# Reading a binding site: a small helical binder on a Streptomyces SCP2 domain

The target is an SCP2 sterol-binding domain-containing protein from Streptomyces, and the chain used here may be only one domain of it. SCP2 domains are best known for holding sterols and other lipids.

Target sequence: MSKIAYLSDEFFAQVEERGRELPHRGQPTLTAQYVVNQLPEGREEVHYFLEFDEGQIKRARRGDAEDAAFVITISYANSVKLQTGKLSPPVAFTTGKMRAKGNMGKLMGMIPLVQSKEYQALFAEMREITEF

The site is mostly nonpolar. One part is a helical stretch with Pro89, Pro90, Val91, Phe93 and Thr94. The other runs from Met104 to Gln115 and includes Leu107, Met108, Ile111 and Pro112. Gln27 sits in a nearby loop.

The binder is a 77-residue minibinder built from helices, with helix 3 lying across much of the site.

Starting binder sequence: DEEEEEIKELLKIFLNELVKNDGLSPSTVEALLKAKSIDIIMLYLMFAIKVFEENGKKELAKEAKKLLKKLKKKKEQ

Here is the predicted structure of the unmutated complex.
């Protein structure tokens, strides 16, 4: 058993490694900022960003990006539900469990990628190797 | 369903306006129009409303809000 901790440096390294194996799609090319709050045991909120390059994830890093197209905010508990398949992104947004600020047009451009078979497979692989 | 086709025509209008104002690519519009999930359609409308409001497109925002309310009722049935 070699599961990695959710939101650890190892987690982001795996997202980056696997994200570079996604198909080249021509778009989107942007940086997405994420904020995970309300962590258990008083842990500090986690900031990370994903850099997309023509549909591939080029970088996954802890911290704040200088040029993010949008910022997505979600609680720790709800982020675990997303990662384990118990909550879908459309439902999370429409019920207020996940919120976004910034360029909504660019955020909409992410939806075809997120809905693609290859992206969903990456998501499932991360779920299998991650300890929540 | 005639109602579904009306909804798709409205979505096409909204998405084409977004291309003009927000850099949404035509290929993204095509993918959005092929969406089959009511949850995904409602998500697109939510984001579109924010863009329309930010760009002063009050009539488009109002129409998109009406459609979003209609879809919420349809989903609850």
């Amino acid at each position: 058993m070699s599961k990695i901790a959710y939101l650890s440096d190892e987690f982001f390294a795996q997202v980056e490694e696997r994200g570079r194996e996604l198909p080249h799609r021509g778009q989107p090319t942007l940086t997405a900022q994420y904020v995970v709050n309300q962590l258990p045991e008083g842990r500090e909120e986690v900031h990370y960003f994903l850099e997309f390059d023509e549909g591939q994830i080029k970088r996954a890093r802890r911290g704040d990006a200088e040029d993010a197209a949008f910022v997505i905010t979600i609680s720790y508990a709800n982020s675990v539900k997303l990662q384990t398949g118990k909550l879908s992104p459309p439902v999370a947004f429409t019920t207020g469990k996940m919120r976004a600020k910034g360029n909504m047009g660019k955020l909409m451009g992410m939806i075809p990628l997120v809905q693609s078979k290859e992206y969903q497979a990456l998501f499932a692989e991360m779920r299998e190797i991650t300890e929540f | 369903d005639e109602e579904e086709e009306e909804i798709k025509e409205l979505l096409k209008i909204f998405l084409n306006e977004l291309v003009k104002n927000d850099g949404l690519s035509p290929s993204t519009v095509e993918a959005l129009l092929k969406a089959k999930s009511i949850d995904i359609i409602m998500l697109y409308l939510m984001f579109a409303i924010k863009v329309f409001e930010e760009n002063g497109k009050k009539e488009l925002a109002k129409e998109a809000k009406k459609l979003l309310k209609k879809l919420k009722k349809k989903k609850e049935q």

Every structure and every effect on binding described here comes from a structure prediction model, not from a laboratory test. Each variant is compared with the incumbent, the best design so far, and replaces it only if predicted to be better.

## Helix 3 beside Pro90 and Gln115

Would Asp22Glu with Ile40Met likely compromise the hold of the binder on the target?

Prediction: Yes, likely compromising it, by a plain margin. The incumbent stays.

Binder residue 40, on helix 3, touches the target's Pro90 and Gln115 as either Ile or Met. Residue 22, on helix 1, has no steady contact before or after. Elsewhere, binder Leu43 loses Ile111 and Tyr44 loses Met108, while Ser25 gains a hydrogen bond to Gln27. The contacts at the changed positions don't explain the drop.

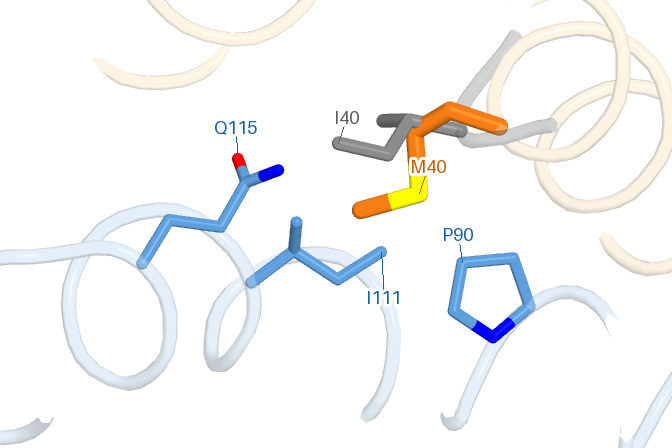
Close-up of Ile40Met, with the old side chain in gray, the new one in orange and the target's Pro90, Ile111 and Gln115 in blue. These views use one predicted model apiece and draw its polar contacts as dashes; only those that persist from model to model count as bonds in the text.

Does Ile40Trp with Val51Ile weaken or strengthen binding to the target?

Prediction: Strengthens, and by a large margin. Both changes carry forward.

Trp40 keeps the target's Pro90 and Gln115 and adds Ile111. A likely reason is that its broad aromatic face covers more nonpolar surface than Ile or Met can. Binder residue 51, further along helix 3, stays on Met104. Leu43 and Tyr44 lose the same contacts as in the previous variant, so those losses alone do not decide an outcome. Tyr44 also gains a hydrogen bond to Gln115. The two changes are not separated here.

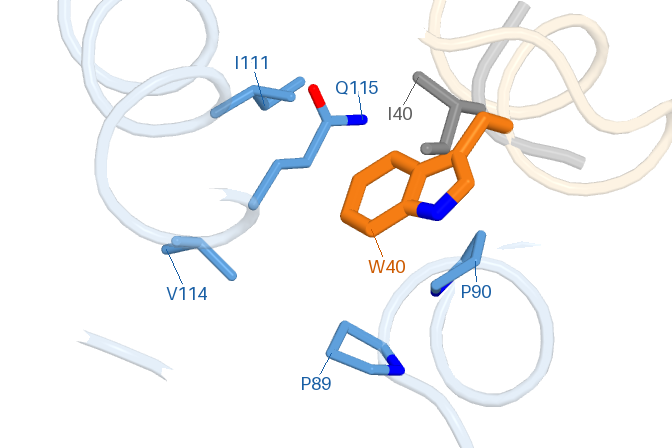
Close-up of Ile40Trp with the target's Pro89, Pro90, Ile111, Val114 and Gln115.

## Helix 3 beside Leu107 and Met108

Could you kindly advise me whether Leu32Phe with Phe47Leu weakens or strengthens the grip of this binder on the target?

Prediction: Weakens it, by a plain margin. The incumbent stays.

Leu32, on helix 2 of the binder, rests on the target's Ile111 and Pro112; Phe32 holds neither steadily. On helix 3, Leu47 keeps Leu107 and Met108 but gives up Phe93 and Ile111, which Phe47 touched. Binder Thr28 also loses its hydrogen bond to Gln27. Phe is larger than Leu, so it may fit poorly at position 32, though this pair cannot prove it.

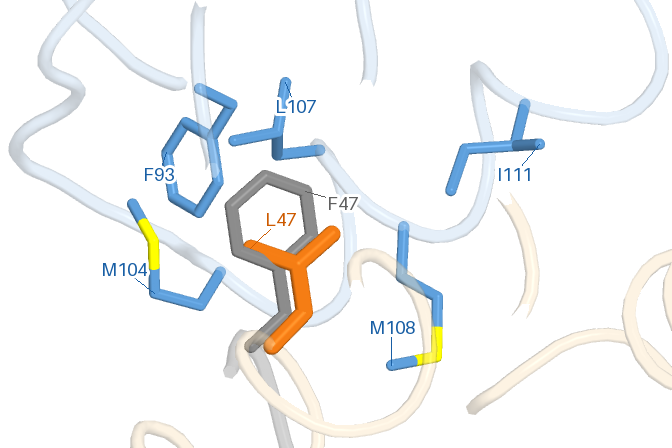
Close-up of Phe47Leu with the target's Phe93, Met104, Leu107, Met108 and Ile111.

Could Ala35Gln with Phe47Leu weaken the interaction with the target?

Prediction: Unlikely; it should strengthen it, by a plain margin. Both changes carry forward.

The contacts at position 47 change exactly as before: Leu107 and Met108 stay, Phe93 and Ile111 go. Residue 35, in a binder loop, only grazes the target's Gln115 as either Ala or Gln. With Phe47Leu common to both variants, their different outcomes must depend on the partner change. The contacts themselves do not show why this pair gains.

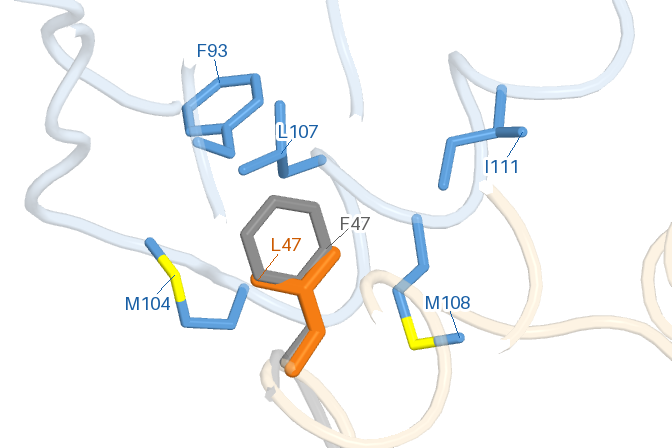
Close-up of Phe47Leu, here made alongside Ala35Gln, with the target's Phe93, Met104, Leu107, Met108 and Ile111.

Does the Leu32His, Leu47Gly variant enhance binding of the binder to the target?

Prediction: No, it reduces binding, and by a large margin. The incumbent stays.

Leu47 sits on the target's Leu107 and Met108. Gly47 has no side chain to offer and is left at the edge of Met104 and Met108, a plausible source of loss. His32 keeps Ile111 but not Pro112, and the hydrogen bonds from Thr28 to Gln27 and from Tyr44 to Gln115 disappear. The blame cannot be divided between the two changes.

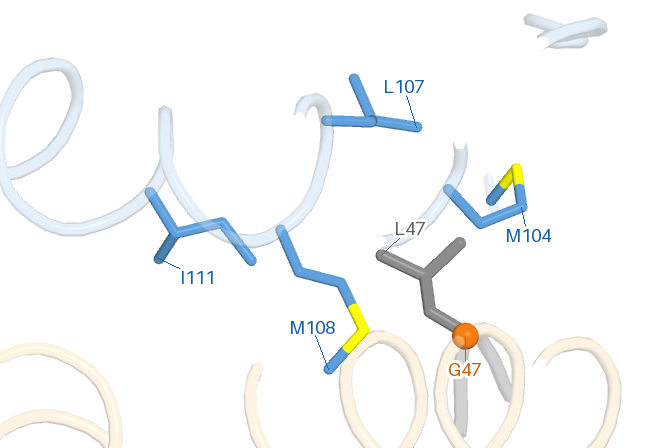
Close-up of Leu47Gly with the target's Met104, Leu107, Met108 and Ile111.

Would Asp39Glu with Leu47Ala likely compromise the hold of the binder on the target?

Prediction: Yes, likely compromising it, by a plain margin. The incumbent stays.

Ala47 still touches the target's Met108 but no longer Leu107, as might be expected of a shorter side chain. Glu39, also on helix 3, keeps Pro90 and loses Val91. Binder Gln35 gains a hydrogen bond to Gln115 while Tyr44 loses its own. Either change could contribute.

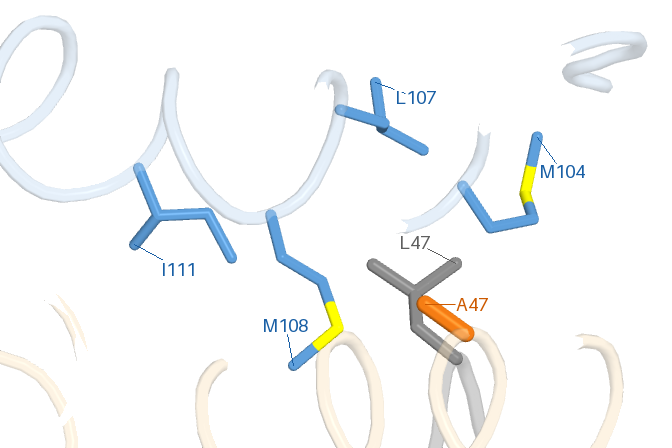
Close-up of Leu47Ala with the target's Met104, Leu107, Met108 and Ile111.

## Helices 2 and 3 beside the prolines

Does Trp40Gln with Lys50Ser weaken or strengthen binding to the target?

Prediction: Weakens, and by a large margin. The incumbent stays.

In the incumbent, Trp40 covers the target's Pro89, Pro90, Ile111, Val114 and Gln115. Gln40 keeps only Pro90. Lys50, near the other end of helix 3, rests on Met104, which Ser50 merely grazes. Exchanging a large aromatic for a smaller polar side chain probably costs nonpolar contact, but the Lys50 change may add to the loss.

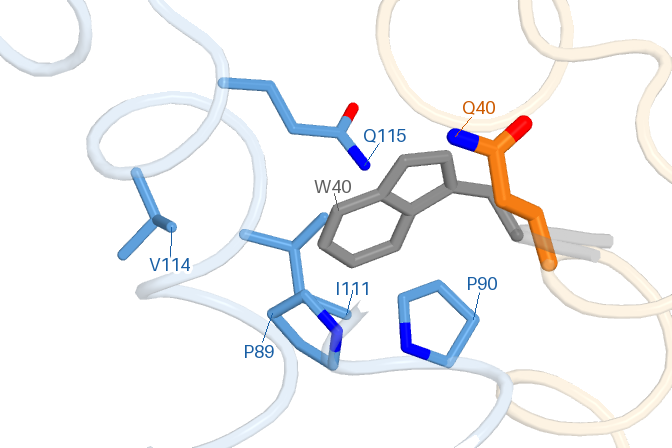
Close-up of Trp40Gln with the target's Pro89, Pro90, Ile111, Val114 and Gln115.

Could you kindly advise me whether Thr28Phe with Ala48Val weakens or strengthens the grip of this binder on the target?

Prediction: Weakens it, by a large margin. The incumbent stays.

Thr28, on helix 2, sits on the target's Pro112 and hydrogen-bonds to Gln27. Phe28 keeps Pro112 and adds Gly109, but the hydrogen bond goes, and binder residues Leu18 and Leu24 both lose Met108. The bulk of Phe may disturb its surroundings. Residue 48 stays at the fringe of Met108 either way.

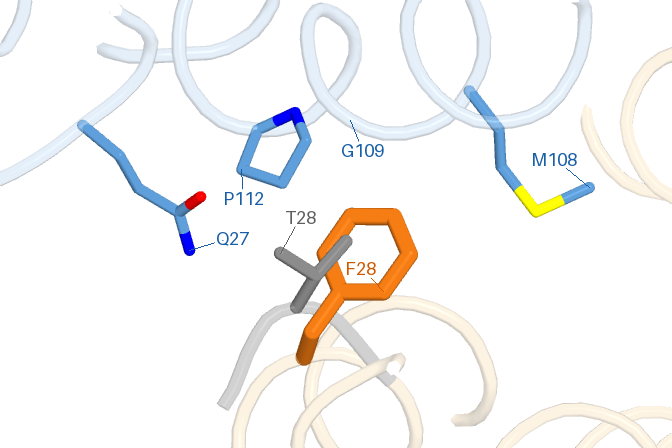
Close-up of Thr28Phe with the target's Gln27, Met108, Gly109 and Pro112.

Could Leu43Lys with Leu47Tyr weaken the interaction with the target?

Prediction: Yes, it likely weakens it, by a large margin. The incumbent stays.

Before the change, Leu43 rests on the target's Pro90 and Phe93, and Leu47 on Leu107 and Met108. Afterwards the model cannot place the binder reliably, so no new contacts can be trusted. Lys43 would bring a positive charge to a nonpolar patch, a plausible problem, but the Tyr47 change is not ruled out.

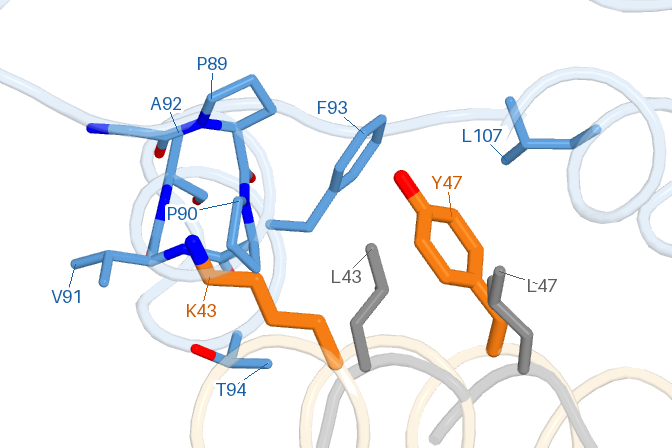
Close-up of Leu43Lys and Leu47Tyr, with the variant laid onto the earlier design's pose, near the target's Pro90, Phe93 and Leu107.

## Loops and helix ends beside Gly105 and Gln115

Does the Leu15Ala, Gln35Asn variant enhance binding of the binder to the target?

Prediction: No, it reduces binding, by a plain margin. The incumbent stays.

Asn35 gains a hydrogen bond to the target's Gln115, yet Tyr44 loses its hydrogen bond to that same residue. On helix 1, Leu15 grazes Met108, and the smaller Ala15 has no steady contact. Leu43 gains Ile111 and Tyr44 gains Met108. With gains and losses so mixed, the contacts do not settle the cause.

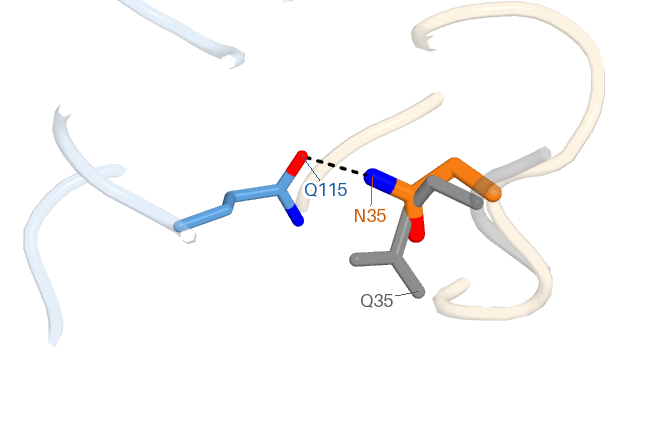
Close-up of Gln35Asn with the target's Gln115.

Would Gly23Lys with Ile51Ala likely compromise the hold of the binder on the target?

Prediction: Yes, likely compromising it, by a large margin. The incumbent stays.

Ile51 rests on the target's Met104, while Ala51 only grazes it, consistent with the loss of nonpolar bulk. Residue 23, in the loop after helix 1, stays marginal near Gly105 and Lys106 and drops Gly109. Binder Thr28 loses its hydrogen bond to Gln27, and Leu24 gains Gly105. The two changes remain entangled.

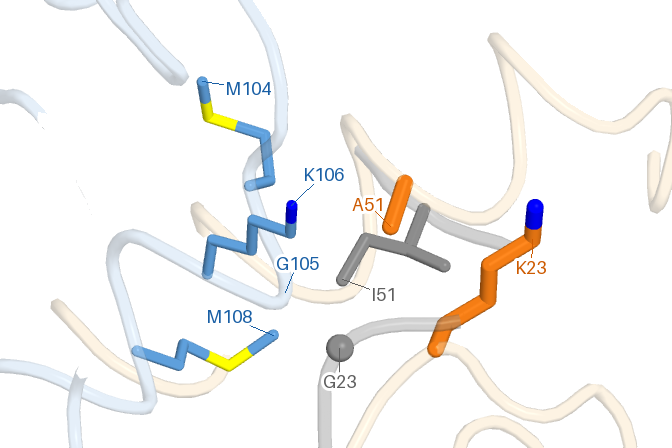
Close-up of Ile51Ala and Gly23Lys with the target's Met104, Gly105, Lys106 and Met108.

Does Asp22Gln with Tyr44Phe weaken or strengthen binding to the target?

Prediction: Neither; it's steady. With no predicted gain, the incumbent stays.

Tyr44 touches the target's Ile111 and hydrogen-bonds to Gln115. Phe44, lacking the hydroxyl, loses that bond and moves its contact to Met108. Gln22 sits more firmly on Gly105 than Asp22 does. Binder Thr28 and Leu32 both gain Met108, but Leu32 gives up Ile111 and Pro112. These gains and losses may roughly cancel.

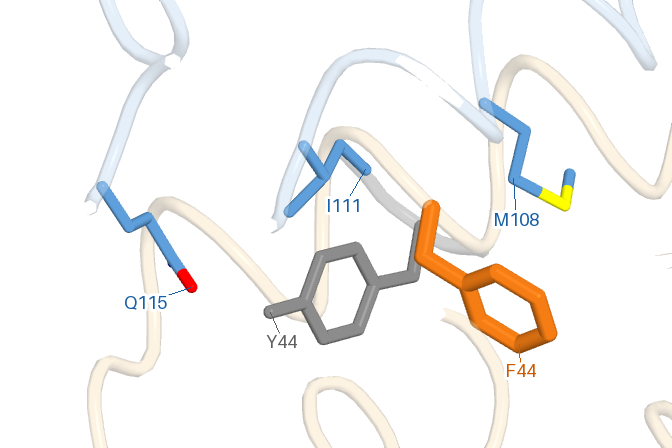
Close-up of Tyr44Phe with the target's Met108, Ile111 and Gln115.

## Helices and loop beside Met104 and Met108

Could you kindly advise me whether Leu47Arg with Leu68Phe weakens or strengthens the grip of this binder on the target?

Prediction: Strengthens it, by a plain margin. Both changes carry forward.

Arg47 exchanges the target's Leu107 and Met108 for Met104. Residue 68, on helix 4, has no steady target contact before or after. On helix 1, the unchanged Phe14 gains Met104 and Met108, and Leu18 gains Met104. Three hydrogen bonds disappear: Ser25 and Thr28 to Gln27, and Tyr44 to Gln115. The added nonpolar contact may outweigh them, but neither change can claim the credit alone.

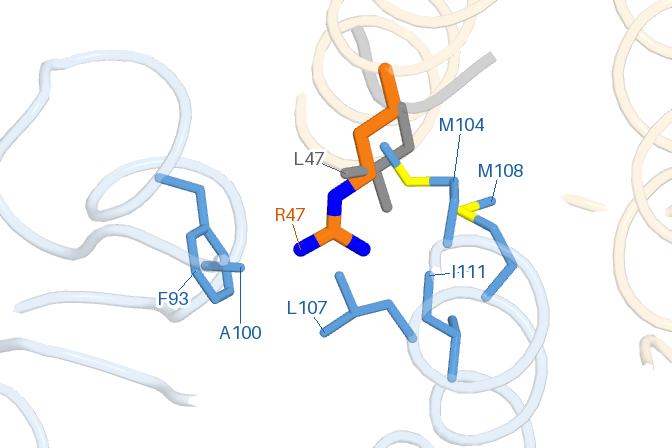
Close-up of Leu47Arg with the target's Phe93, Ala100, Met104, Leu107, Met108 and Ile111.

Could Leu24His with Gln35Ser weaken the interaction with the target?

Prediction: Yes, it likely weakens it, by a large margin. The incumbent stays.

Leu24, in the loop after helix 1, touches the target's Gly105 and Met108; His24 keeps only Met108. Gln35 hydrogen-bonds to Gln115, and the shorter Ser35 makes no steady contact. Phe14 loses Met104 and Met108, and Leu18 loses Met104. A more polar side chain at position 24 may suit this nonpolar area less well, though the Ser35 change could matter too.

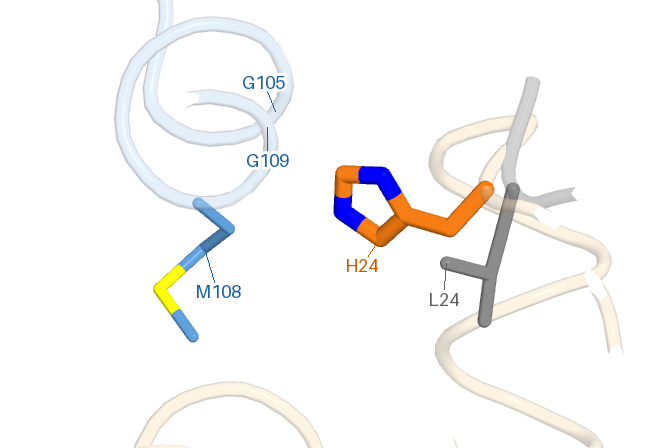
Close-up of Leu24His, with the old binder laid onto the new pose, beside the target's Gly105, Met108 and Gly109.

## Helix 2 beside Pro112

Does the Ala31Trp, Tyr44Phe variant enhance binding of the binder to the target?

Prediction: No, it reduces binding, and by a large margin. The incumbent stays.

Ala31, on helix 2, only grazes the target's Pro112. Trp31 gains firm contact with Ile111, Pro112 and Gln115, while residue 44 keeps Met108 and Ile111. Yet Phe14 and Leu18 lose the same helix 1 contacts as in the previous variant. Trp31 may be too bulky for the existing fit, so added local contact need not mean better predicted binding.

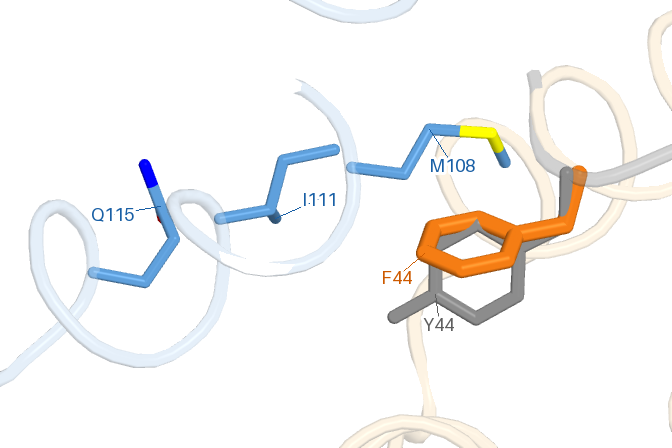
Close-up of Tyr44Phe, here made alongside Ala31Trp, with the target's Met108, Ile111 and Gln115.

Would Thr28Ile with Lys50Ser likely compromise the hold of the binder on the target?

Prediction: Yes, likely compromising it, by a large margin. The incumbent stays.

Ile28 keeps the target's Pro112 and adds Gln27 and Gly109. Lys50 rests on Met104, but Ser50 has no steady contact, probably because it is much shorter. The helix 1 contacts from Phe14 and Leu18 vanish again, while Asp22 gains Gly105. The separate costs of the two changes are unknown.

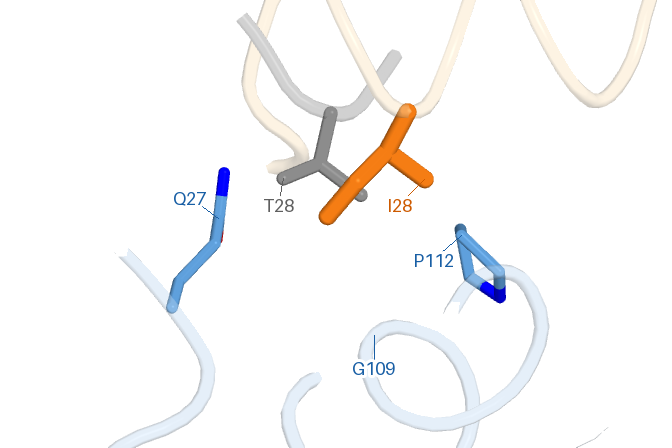
Close-up of Thr28Ile with the target's Gln27, Gly109 and Pro112.

Does Thr28Ile with Ala31Trp weaken or strengthen binding to the target?

Prediction: Weakens, and by a large margin. The incumbent stays.

Residue 28 keeps the target's Pro112, and Trp31 again adds Ile111, Pro112 and Gln115. The whole binder shifts on the target, however, and Phe14 and Leu18 lose their helix 1 contacts. The Tyr44 side chain gains a hydrogen bond to the backbone of Met108, without rescuing the prediction. Two larger side chains on helix 2 may push the binder out of place.

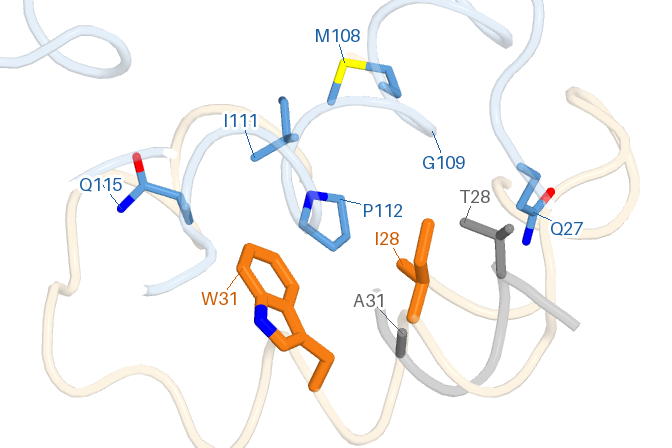
Close-up of Ala31Trp and Thr28Ile with the target's Gln27, Met108, Gly109, Ile111, Pro112 and Gln115.

## What this target wants from a binder

The overall best is the variant that introduces Arg47 and Phe68, built on the earlier Trp40, Ile51 and Gln35. It is predicted to be far better than the starting design, with a confidently modelled interface.

Final binder sequence: DEEEEEIKELLKIFLNELVKNDGLSPSTVEALLKQKSIDWIMLYLMRAIKIFEENGKKELAKEAKKLFKKLKKKKEQ

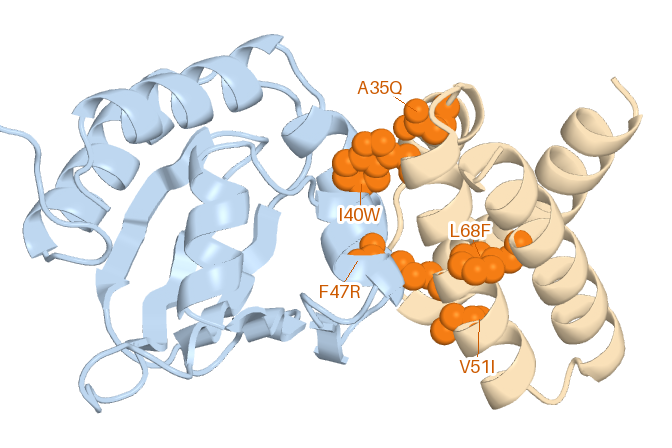
The whole final complex, with the target in pale blue, the binder in pale orange and the side chains that differ from the start as orange spheres.

The predictions favor a large aromatic side chain at binder position 40, where Trp covers the target's Pro89, Pro90, Ile111, Val114 and Gln115. Met and Gln both appear in weaker variants. Position 43 appears to want a nonpolar side chain such as Leu against Pro90, Phe93 and Thr94, although Lys was tried only with a second change.

Around Met104 and Met108, the favored design combines Phe14, Leu18 and Leu24 with Ile51 and the long side chain of Lys50. Variants with Ala51 or Ser50 fare far worse, always with a partner change. Position 47 accepts Leu or Arg in improved designs, while Gly and Ala accompany losses, so some reach seems useful there.

On helix 2, the predictions favor keeping Leu32 on Met108, Ile111 and Pro112, and modest side chains at positions 28 and 31. Phe or Ile at 28 and Trp at 31 all accompany large drops, even where they add contacts. Gln35 can hydrogen-bond to Gln115, but Asn35 does so in a weaker variant, so that bond is no guarantee. Position 44 looks more tolerant: Phe replaced Tyr in one variant with no predicted change overall.

The things to avoid are polar or shortened side chains where nonpolar contact is broad, and bulk on helix 2 that may cost contacts on helix 1. A new contact is best judged by what the rest of the interface keeps.